Scientist: The surface this antibody Fv covers is a patch of strands and loops, mixing hydrophobic and polar side chains, on an amniote Rho guanine nucleotide exchange factor 17-like protein.

The target is: MVAVGGKLWCGCQNRIVILKTSTLLQEHTFLVGQDSHRSVTCLVTSSVGIWVTLQGSAQVRLYHPASYDQLAEVDVTPPVHKMLA

The starting Fv is: VH: DVQLQESGPSLVKPSQTLSLTCSVTGDSISDGYWSWIRKFPGNRLEYMGFVYLEGITNYNPSLKSRISITRDTSKNQYYLDLNSVTTEDTATYYCANRVTDYWGQGTLVTVSA VL: DIVLTQSPATLSVTPGNSVSLSCRASQSFDDTLHWYQQKSHESPRLLIKYASELMSGIPSRFSGSGSGTDFTLSINSVETEDFGMYFCQQRFRTNHTFGGGTKLEIK

A model of the two together, with the target as the first chain:
Amino acid sequence: MVAVGGKLWCGCQNRIVILKTSTLLQEHTFLVGQDSHRSVTCLVTSSVGIWVTLQGSAQVRLYHPASYDQLAEVDVTPPVHKMLA
Amino acid sequence: DVQLQESGPSLVKPSQTLSLTCSVTGDSISDGYWSWIRKFPGNRLEYMGFVYLEGITNYNPSLKSRISITRDTSKNQYYLDLNSVTTEDTATYYCANRVTDYWGQGTLVTVSA
Amino acid sequence: DIVLTQSPATLSVTPGNSVSLSCRASQSFDDTLHWYQQKSHESPRLLIKYASELMSGIPSRFSGSGSGTDFTLSINSVETEDFGMYFCQQRFRTNHTFGGGTKLEIK
């Protein structure tokens, strides 16, 4: 999980769960992938947002920190297991 | 108080490049991501694309061979270039910030011989 | 790409009555669907984000529901200022497609 702008981003299966840091209550959730068998494997914060990977995926996906919109998909090889900011 | 304003030609000939400018006041374009959206005469909206930080862009695949969206943070402006236009590109063009939901007033561009 | 199909294309209503507008997605996604209103000679305005979250300043007579592929915008007791176009939009992937729109008009 990573902390961004007073919120915690938690990977849970193929979803991100957003918690408010002050209350630890769930504020929002959204899908990263449509396959429930591919879990979120990495979350990395950056100056442009949060980068997310799914199990077995060759793509790294960028999400906006406030709107949660997907802003980019970048192909990498081999599948990503760990990312550093 | 954030305002977006589209500017550019109202008439473009077929096969030419349609070029529009969105001027932003009251906020910096370094915040959020900035889109172009158009409305056709039949009232259909089409997402065209956006520009974001560090040159990150995304384009509607139906336009990807013809579209370029760029920005100039020193002028607080971002731009649409649409190449090889046809009469089917006649539409009202909007610039918009998608995080805060600020929109320009729109500018009608007619593509006609 | 995700195609959004809105129905009906036109909806005629007498002010004071309630209506529901449909948006159906070609692929299932959770609730990353947003609703816009566009009145004549105005820019689009975001009404509802994430299928059901009413934007600040939008009257409580507007509500949204649904997830997956079937989404509904409801207007309880339509007022004269509500007439215009309504669009759904998905932002699940980077191509943020819009539905074809529903025109709400006076009966």
């Amino acid at each position: 999980m990573v902390a961004v702008g007073g919120k915690l981003w938690c990977g849970c299966q193929n979803r991100i769960v957003i918690l408010k840091t002050s209350t630890l209550l769930q504020e929002h959730t959204f899908l990263v992938g449509q396959d429930s068998h591919r879990s979120v494997t990495c979350l990395v914060t950056s100056s442009v947002g949060i980068w997310v990977t799914l199990q077995g995926s060759a793509q790294v996906r960028l999400y906006h920190p406030a709107s949660y919109d997907q802003l980019a998909e970048v192909d990498v090889t081999p599948p990503v297991h760990k990312m550093l900011a | 108080d954030v305002q977006l304003q589209e500017s550019g030609p109202s008439l473009v000939k077929p096969s030419q490049t349609l070029s529009l400018t969105c001027s932003v006041t009251g906020d910096s374009i370094s915040d959020g991501y900035w889109s172009w959206i158009r409305k056709f005469p039949g009232n259909r909206l089409e997402y065209m694309g956006f520009v974001y930080l560090e040159g990150i862009t995304n384009y509607n695949p139906s336009l990807k061979s013809r579209i370029s969206i760029t920005r100039d943070t020193s002028k607080n402006q971002y731009y649409l270039d649409l190449n090889s236009v046809t009469t089917e590109d006649t539409a009202t063009y909007y610039c918009a910030n998608r995080v805060t939901d600020y929109w320009g007033q729109g500018t009608l561009v007619t593509v006609s011989a | 790409d995700i195609v959004l199909t809105q129905s009906p294309a036109t909806l005629s209503v007498t002010p004071g009555n309630s209506v529901s507008l449909s948006c159906r997605a070609s692929q299932s996604f959770d609730d990353t669907l947003h609703w816009y209103q566009q009145k004549s000679h105005e820019s689009p305005r975001l009404l509802i984000k994430y299928a059901s979250e009413l934007m600040s300043g939008i009257p409580s007579r507007f509500s949204g529901s649904g997830s997956g592929t079937d989404f509904t915008l409801s207007i309880n007791s339509v007022e004269t200022e509500d007439f215009g176009m309504y669009f759904c939009q998905q932002r699940f992937r980077t191509n943020h497609t819009f539905g074809g729109g529903t025109k709400l008009e006076i009966k």

Colleague: All structures and changes in binding here are computed, and none is confirmed by measurement. Each round mutates the template, the best design so far. Numbering is sequential along each chain, and residues not labelled heavy-chain or light-chain are the target's.

Scientist: Heavy-chain Phe50→Met/Leu53→Phe changes residues resting on Leu71 and Val48, respectively. True or false: this favors binding.

Colleague: False; it is predicted to disfavor it. Both contacts survive and the new phenylalanine adds Ser47, but light-chain Thr94 leaves Leu71. Neither mutation can be blamed alone.

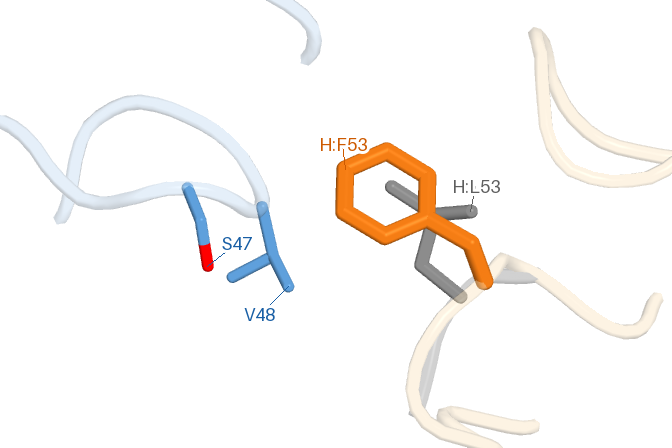
Heavy-chain Leu53→Phe beside Ser47 and Val48, with the old side chain gray, the new orange and target residues blue. Only one of the repeated predictions is pictured each time, with dashes for its possible hydrogen bonds; the description keeps to bonds found in a majority of the models.

Scientist: Heavy-chain Tyr52 touches Val48, Leu62, His64 and Leu71, hydrogen-bonding to Val48's backbone. Light-chain Arg93 bonds to Gln70 and Val32's backbone, near Arg61. Does heavy-chain Tyr52→Leu/light-chain Arg93→Tyr reduce binding?

Colleague: No, predicted binding holds, and the template stays. Leucine keeps Val48 and Leu71, perhaps the contacts that matter most there, while the new tyrosine bonds to Gln34.

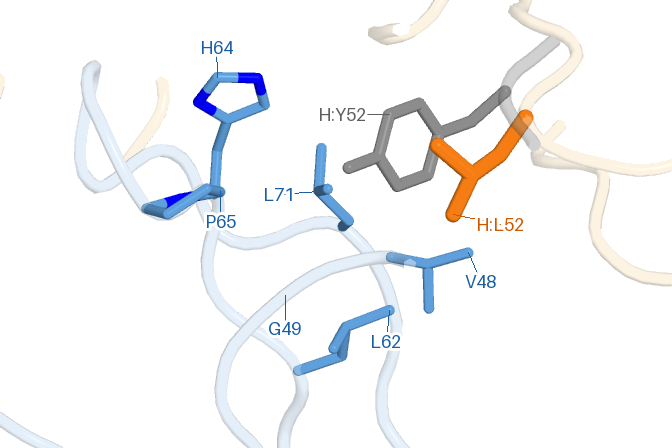
Heavy-chain Tyr52→Leu among Val48, Leu62, His64 and Leu71.

Scientist: Light-chain Tyr50 lies against His28 and bonds to Ser67's backbone. Could you say whether the Fv attaches better after light-chain Tyr50→Arg?

Colleague: No, about as before in the model. Arginine only grazes His28, suggesting those tyrosine contacts contribute little.

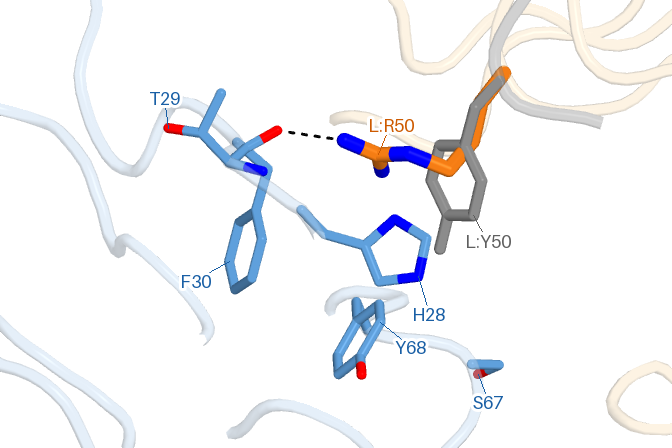
Light-chain Tyr50→Arg near His28 and Ser67.

Scientist: In light-chain Phe29→Val/Arg91→Asp/Arg93→Phe, the first original residue skims Leu31, the second salt-bridges Asp69, and the third bonds to Val32 and Gln70. True or false: this favors binding.

Colleague: False; predicted binding is far worse, with no reliable pose. An aspartate facing Asp69 could repel it, though the three effects are inseparable.

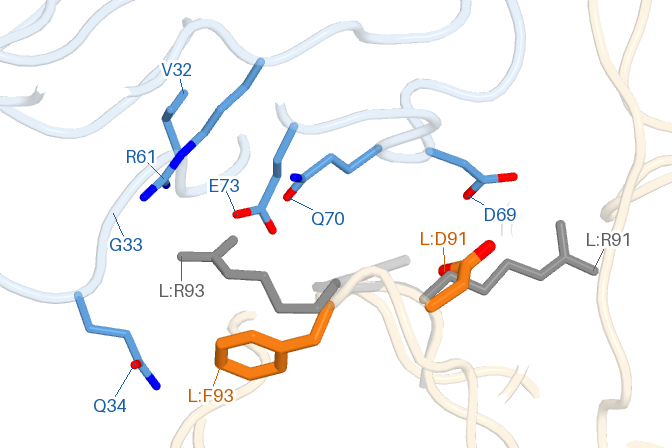
Light-chain Arg91→Asp/Arg93→Phe overlaid on the template's pose, near Arg61, Asp69 and Gln70.

Scientist: Does heavy-chain Tyr52→Arg/Leu53→Arg, replacing two residues that cover Val48, reduce binding?

Colleague: Yes, sharply, in the prediction, and the Fv's placement becomes uncertain. Two positive charges probably suit this hydrophobic patch poorly.

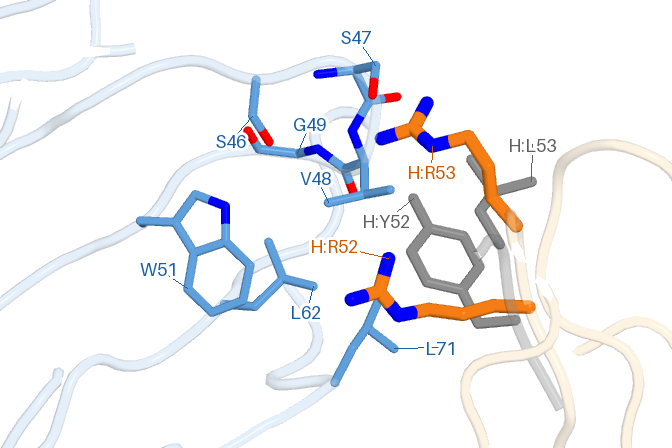
Heavy-chain Tyr52→Arg/Leu53→Arg overlaid on the template's pose, near Val48, Leu62 and Leu71.

Scientist: Heavy-chain Tyr33 touches His64 and Leu71 and bonds to Asp69. Light-chain Phe92 covers Leu31 and Gln34, and light-chain Thr94 meets Gln70, Leu71 and Ala72. Is attachment better after heavy-chain Tyr33→Lys/light-chain Phe92→Met/Thr94→Ser?

Colleague: No, it is modelled as weaker. Lysine salt-bridges Asp69 but loses the ring's packing, methionine keeps only Leu31, and serine drops Ala72 while bonding to Gln70. Lost packing may outweigh the polar gains.

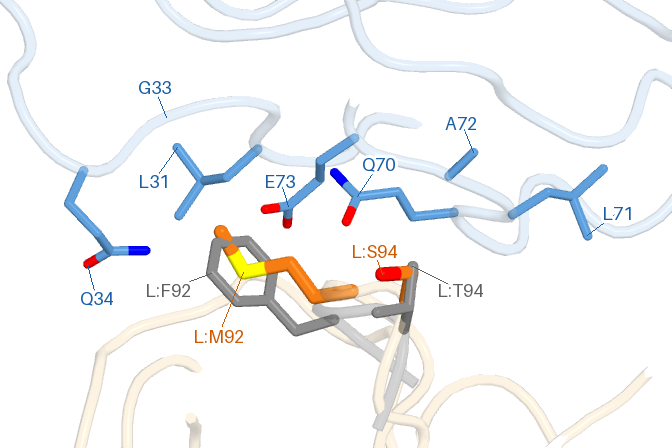
Light-chain Phe92→Met/Thr94→Ser near Leu31, Gln34, Gln70 and Leu71.

Scientist: True or false: heavy-chain Tyr52→Lys alone, replacing the ring against Val48 and Leu71, favors binding.

Colleague: False; computed binding falls steeply, leaving no dependable pose. Since leucine appears tolerated, the likely problem is burying a charge.

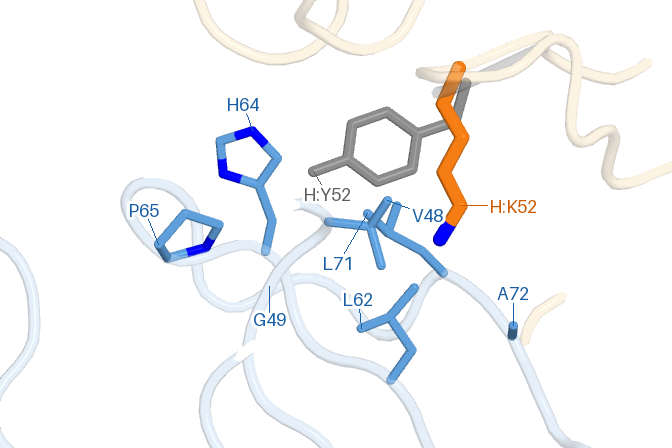
Heavy-chain Tyr52→Lys overlaid on the template's pose, near Val48, Leu62 and Leu71.

Scientist: Heavy-chain Tyr33→Glu/light-chain Arg93→Gly replaces the ring on His64, Asp69 and Leu71 and the arginine bonded to Val32 and Gln70. Does it reduce binding?

Colleague: Yes, a reduction is predicted. Glutamate sits near the like-charged Asp69, and glycine hardly reaches Gln70. Both charged replacements of this tyrosine accompany losses, so the missing ring may matter.

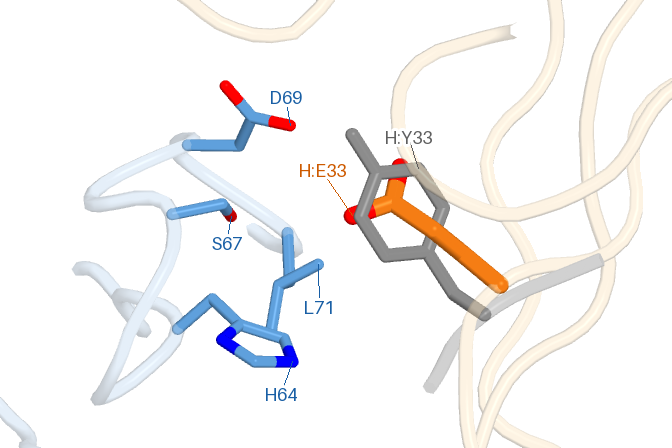
Heavy-chain Tyr33→Glu beside His64, Asp69 and Leu71.

Scientist: Heavy-chain Tyr33→Phe/light-chain Phe92→Tyr alters that same ring and the one on Leu31 and Gln34. Does the Fv attach better?

Colleague: No, it is expected to attach much as before. Both rings keep their packing, with a hydrogen bond to Asp69 lost and one to Gln34 made. The heavy-chain ring seems more important than its hydroxyl.

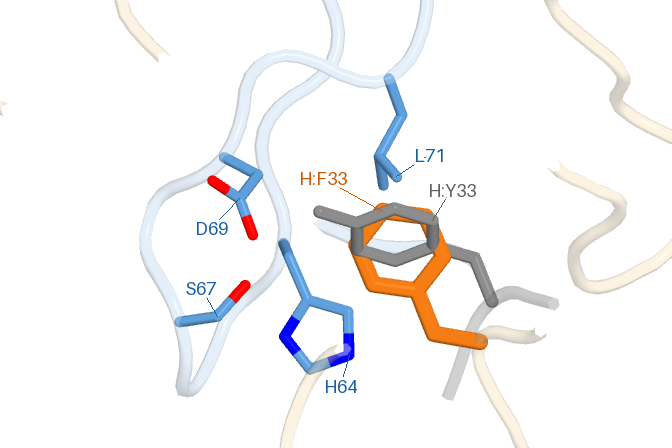
Heavy-chain Tyr33→Phe beside His64, Asp69 and Leu71.

Scientist: Light-chain Arg91→Asn/His96→Ser replaces Asp69's salt-bridge partner and a histidine that just brushes Gln70. True or false: this favors binding.

Colleague: False; the prediction is far worse, without a trustworthy pose. Both rounds removing light-chain Arg91 end this way, which implicates it, although neither isolates it.

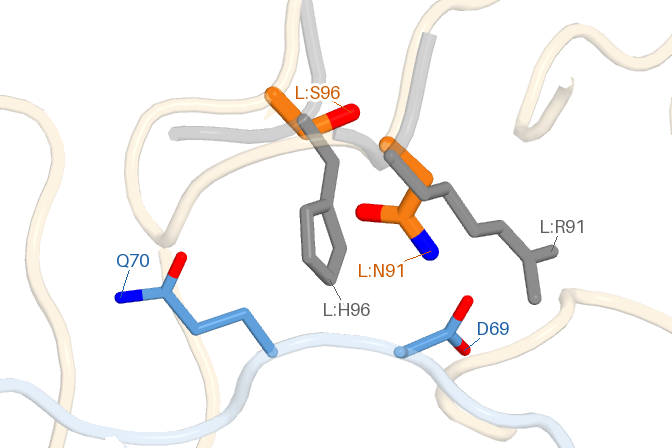
Light-chain Arg91→Asn/His96→Ser overlaid on the template's pose, near Asp69 and Gln70.

Scientist: Heavy-chain Gly32 grazes His64, heavy-chain Val99 rests against it, and light-chain Thr32 has no lasting contact. Does heavy-chain Gly32→Asp/Val99→Ala/light-chain Thr32→Lys reduce binding?

Colleague: No, it increases predicted binding and becomes the template. Aspartate hydrogen-bonds to His64, while lysine lies along Phe30, Tyr68 and Asp69 and bonds to Tyr68's backbone. Alanine loses contact, but heavy-chain Arg98 now meets His64 and Ser67. Fuller coverage of that loop plausibly explains the gain.

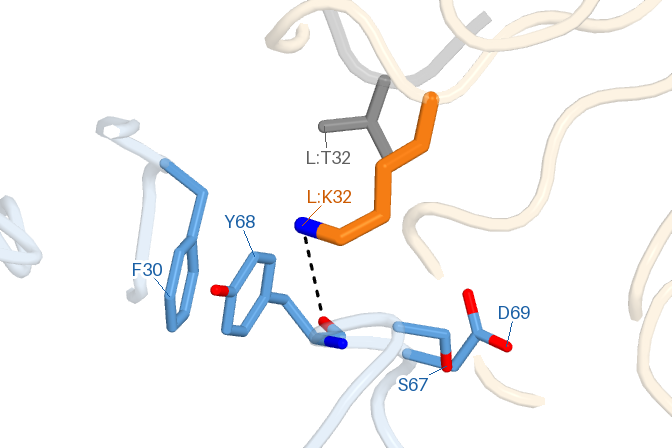
Light-chain Thr32→Lys beside Phe30, Tyr68 and Asp69.

Scientist: Light-chain Arg93 now bonds to Gln34, still near Arg61. Could you say whether light-chain Arg93→Thr improves attachment?

Colleague: Yes, the model has it attaching better, so it joins the template. Threonine makes no steady contact, and light-chain Phe92 gains Gly33. Relief of repulsion from Arg61 is a likely reason; companion mutations may mask that benefit in the earlier replacements.

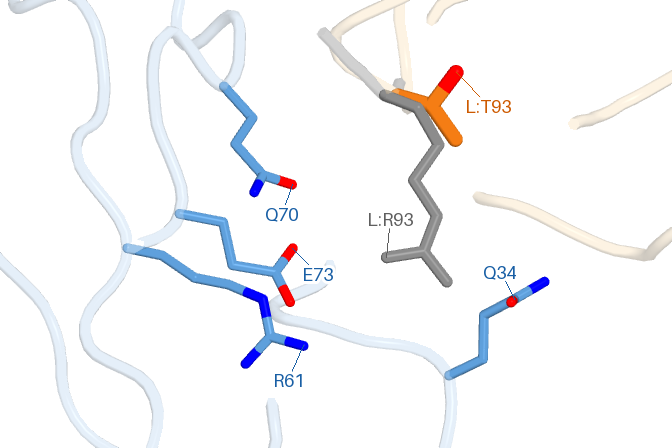
Light-chain Arg93→Thr near Gln34, Arg61 and Gln70.

Scientist: Heavy-chain Phe50→Gly/Asn58→Arg replaces a ring touching Leu71 and an amide bonded to its backbone. True or false: this favors binding.

Colleague: False; computed binding weakens. Arginine leans on Leu71 without that bond, and glycine contacts nothing, probably leaving Leu71 less well held.

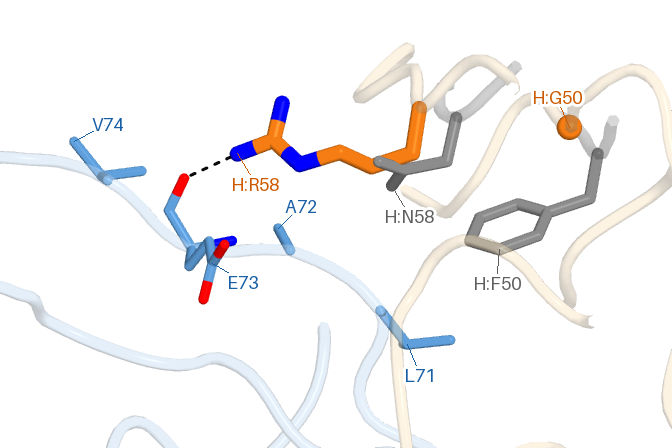
Heavy-chain Phe50→Gly/Asn58→Arg near Leu71, Ala72 and Glu73.

Scientist: Heavy-chain Tyr52 currently touches Val48, His64 and Leu71, while heavy-chain Gly55 has no stable contact. Does heavy-chain Tyr52→Ile/Gly55→Met reduce binding?

Colleague: No, modelled binding holds, and the template is unchanged. Methionine stays off the target, and isoleucine keeps Val48 and Leu71, again suggesting that a hydrophobic side chain suffices.

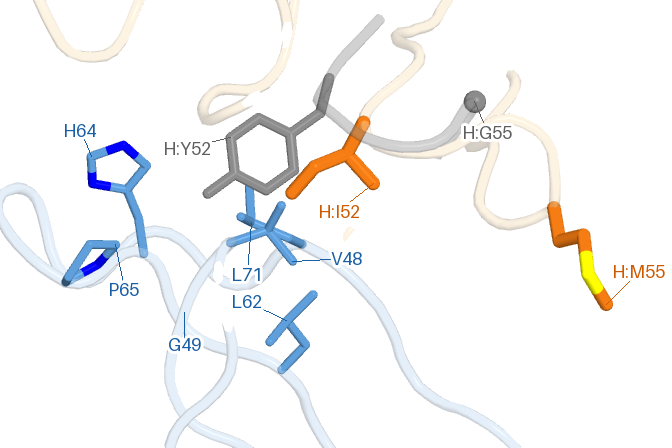
Heavy-chain Tyr52→Ile/Gly55→Met with Val48, His64 and Leu71.

Scientist: Heavy-chain Asp101→Glu/light-chain Ser52→Lys changes two residues without steady target contacts. Does the Fv attach better?

Colleague: Yes, it is predicted to, and both mutations enter the template. Neither new residue engages the target, and light-chain Thr94 loses Leu71, so the contacts don't explain the gain.

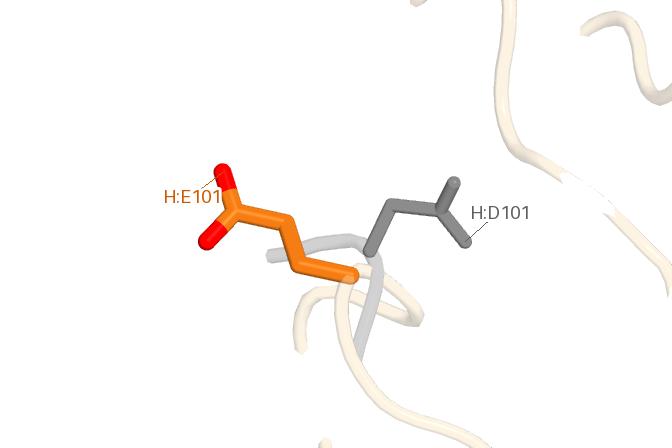
Heavy-chain Asp101→Glu, with no target residue close enough to draw.

Scientist: True or false: heavy-chain Asp32→Gly, reverting the residue bonded to His64, favors binding.

Colleague: False; predicted binding drops, so aspartate stays. Glycine scarcely meets His64, and heavy-chain Arg98 loses His64 and Ser67. This isolates a contribution from the aspartate, which may also position that arginine.

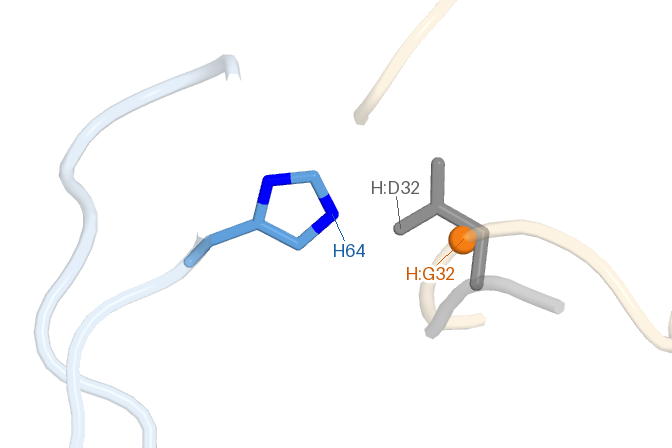
Heavy-chain Asp32→Gly beside His64.

Scientist: Does light-chain Asn95→Ser, at a position with no persistent contact, reduce binding?

Colleague: No, computed binding holds, and the template stays. Serine makes no steady contact either, which may be why, although heavy-chain Asn58 loses its bond to Leu71.

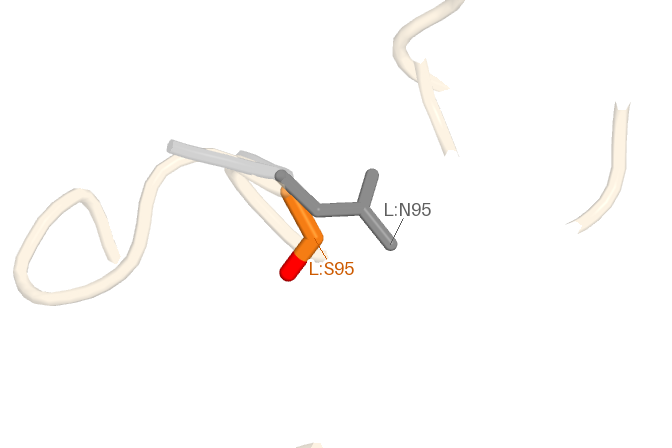
Light-chain Asn95→Ser, with no target residue close enough to draw.

Scientist: Which design is best overall?

Colleague: The one carrying heavy-chain Gly32→Asp/Val99→Ala/Asp101→Glu and light-chain Thr32→Lys/Ser52→Lys/Arg93→Thr. It is predicted to bind far better than the start, with a confidently modelled interface.

Its sequence is: VH: DVQLQESGPSLVKPSQTLSLTCSVTGDSISDDYWSWIRKFPGNRLEYMGFVYLEGITNYNPSLKSRISITRDTSKNQYYLDLNSVTTEDTATYYCANRATEYWGQGTLVTVSA VL: DIVLTQSPATLSVTPGNSVSLSCRASQSFDDKLHWYQQKSHESPRLLIKYAKELMSGIPSRFSGSGSGTDFTLSINSVETEDFGMYFCQQRFTTNHTFGGGTKLEIK

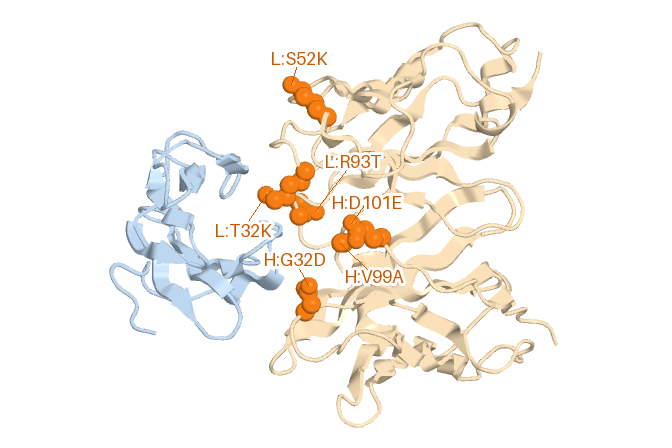
The final complex, with the target pale blue, the Fv pale orange and side chains differing from the start as orange spheres.

Scientist: What does this target want from a binder?

Colleague: The predictions favor hydrophobic cover over Val48 and Leu71: tyrosine, leucine or isoleucine at heavy-chain 52, supported by heavy-chain Phe50. Along the loop from His64 to Asp69, they favor an aromatic ring at heavy-chain 33, aspartate at heavy-chain 32, arginine at light-chain 91 and possibly lysine at light-chain 32, though only the aspartate is examined alone. Near Arg61, small, neutral threonine suits light-chain 93 better than arginine. They argue against putting positive charge at heavy-chain 52, trading the heavy-chain 33 ring for a charge, or removing the arginine beside Asp69.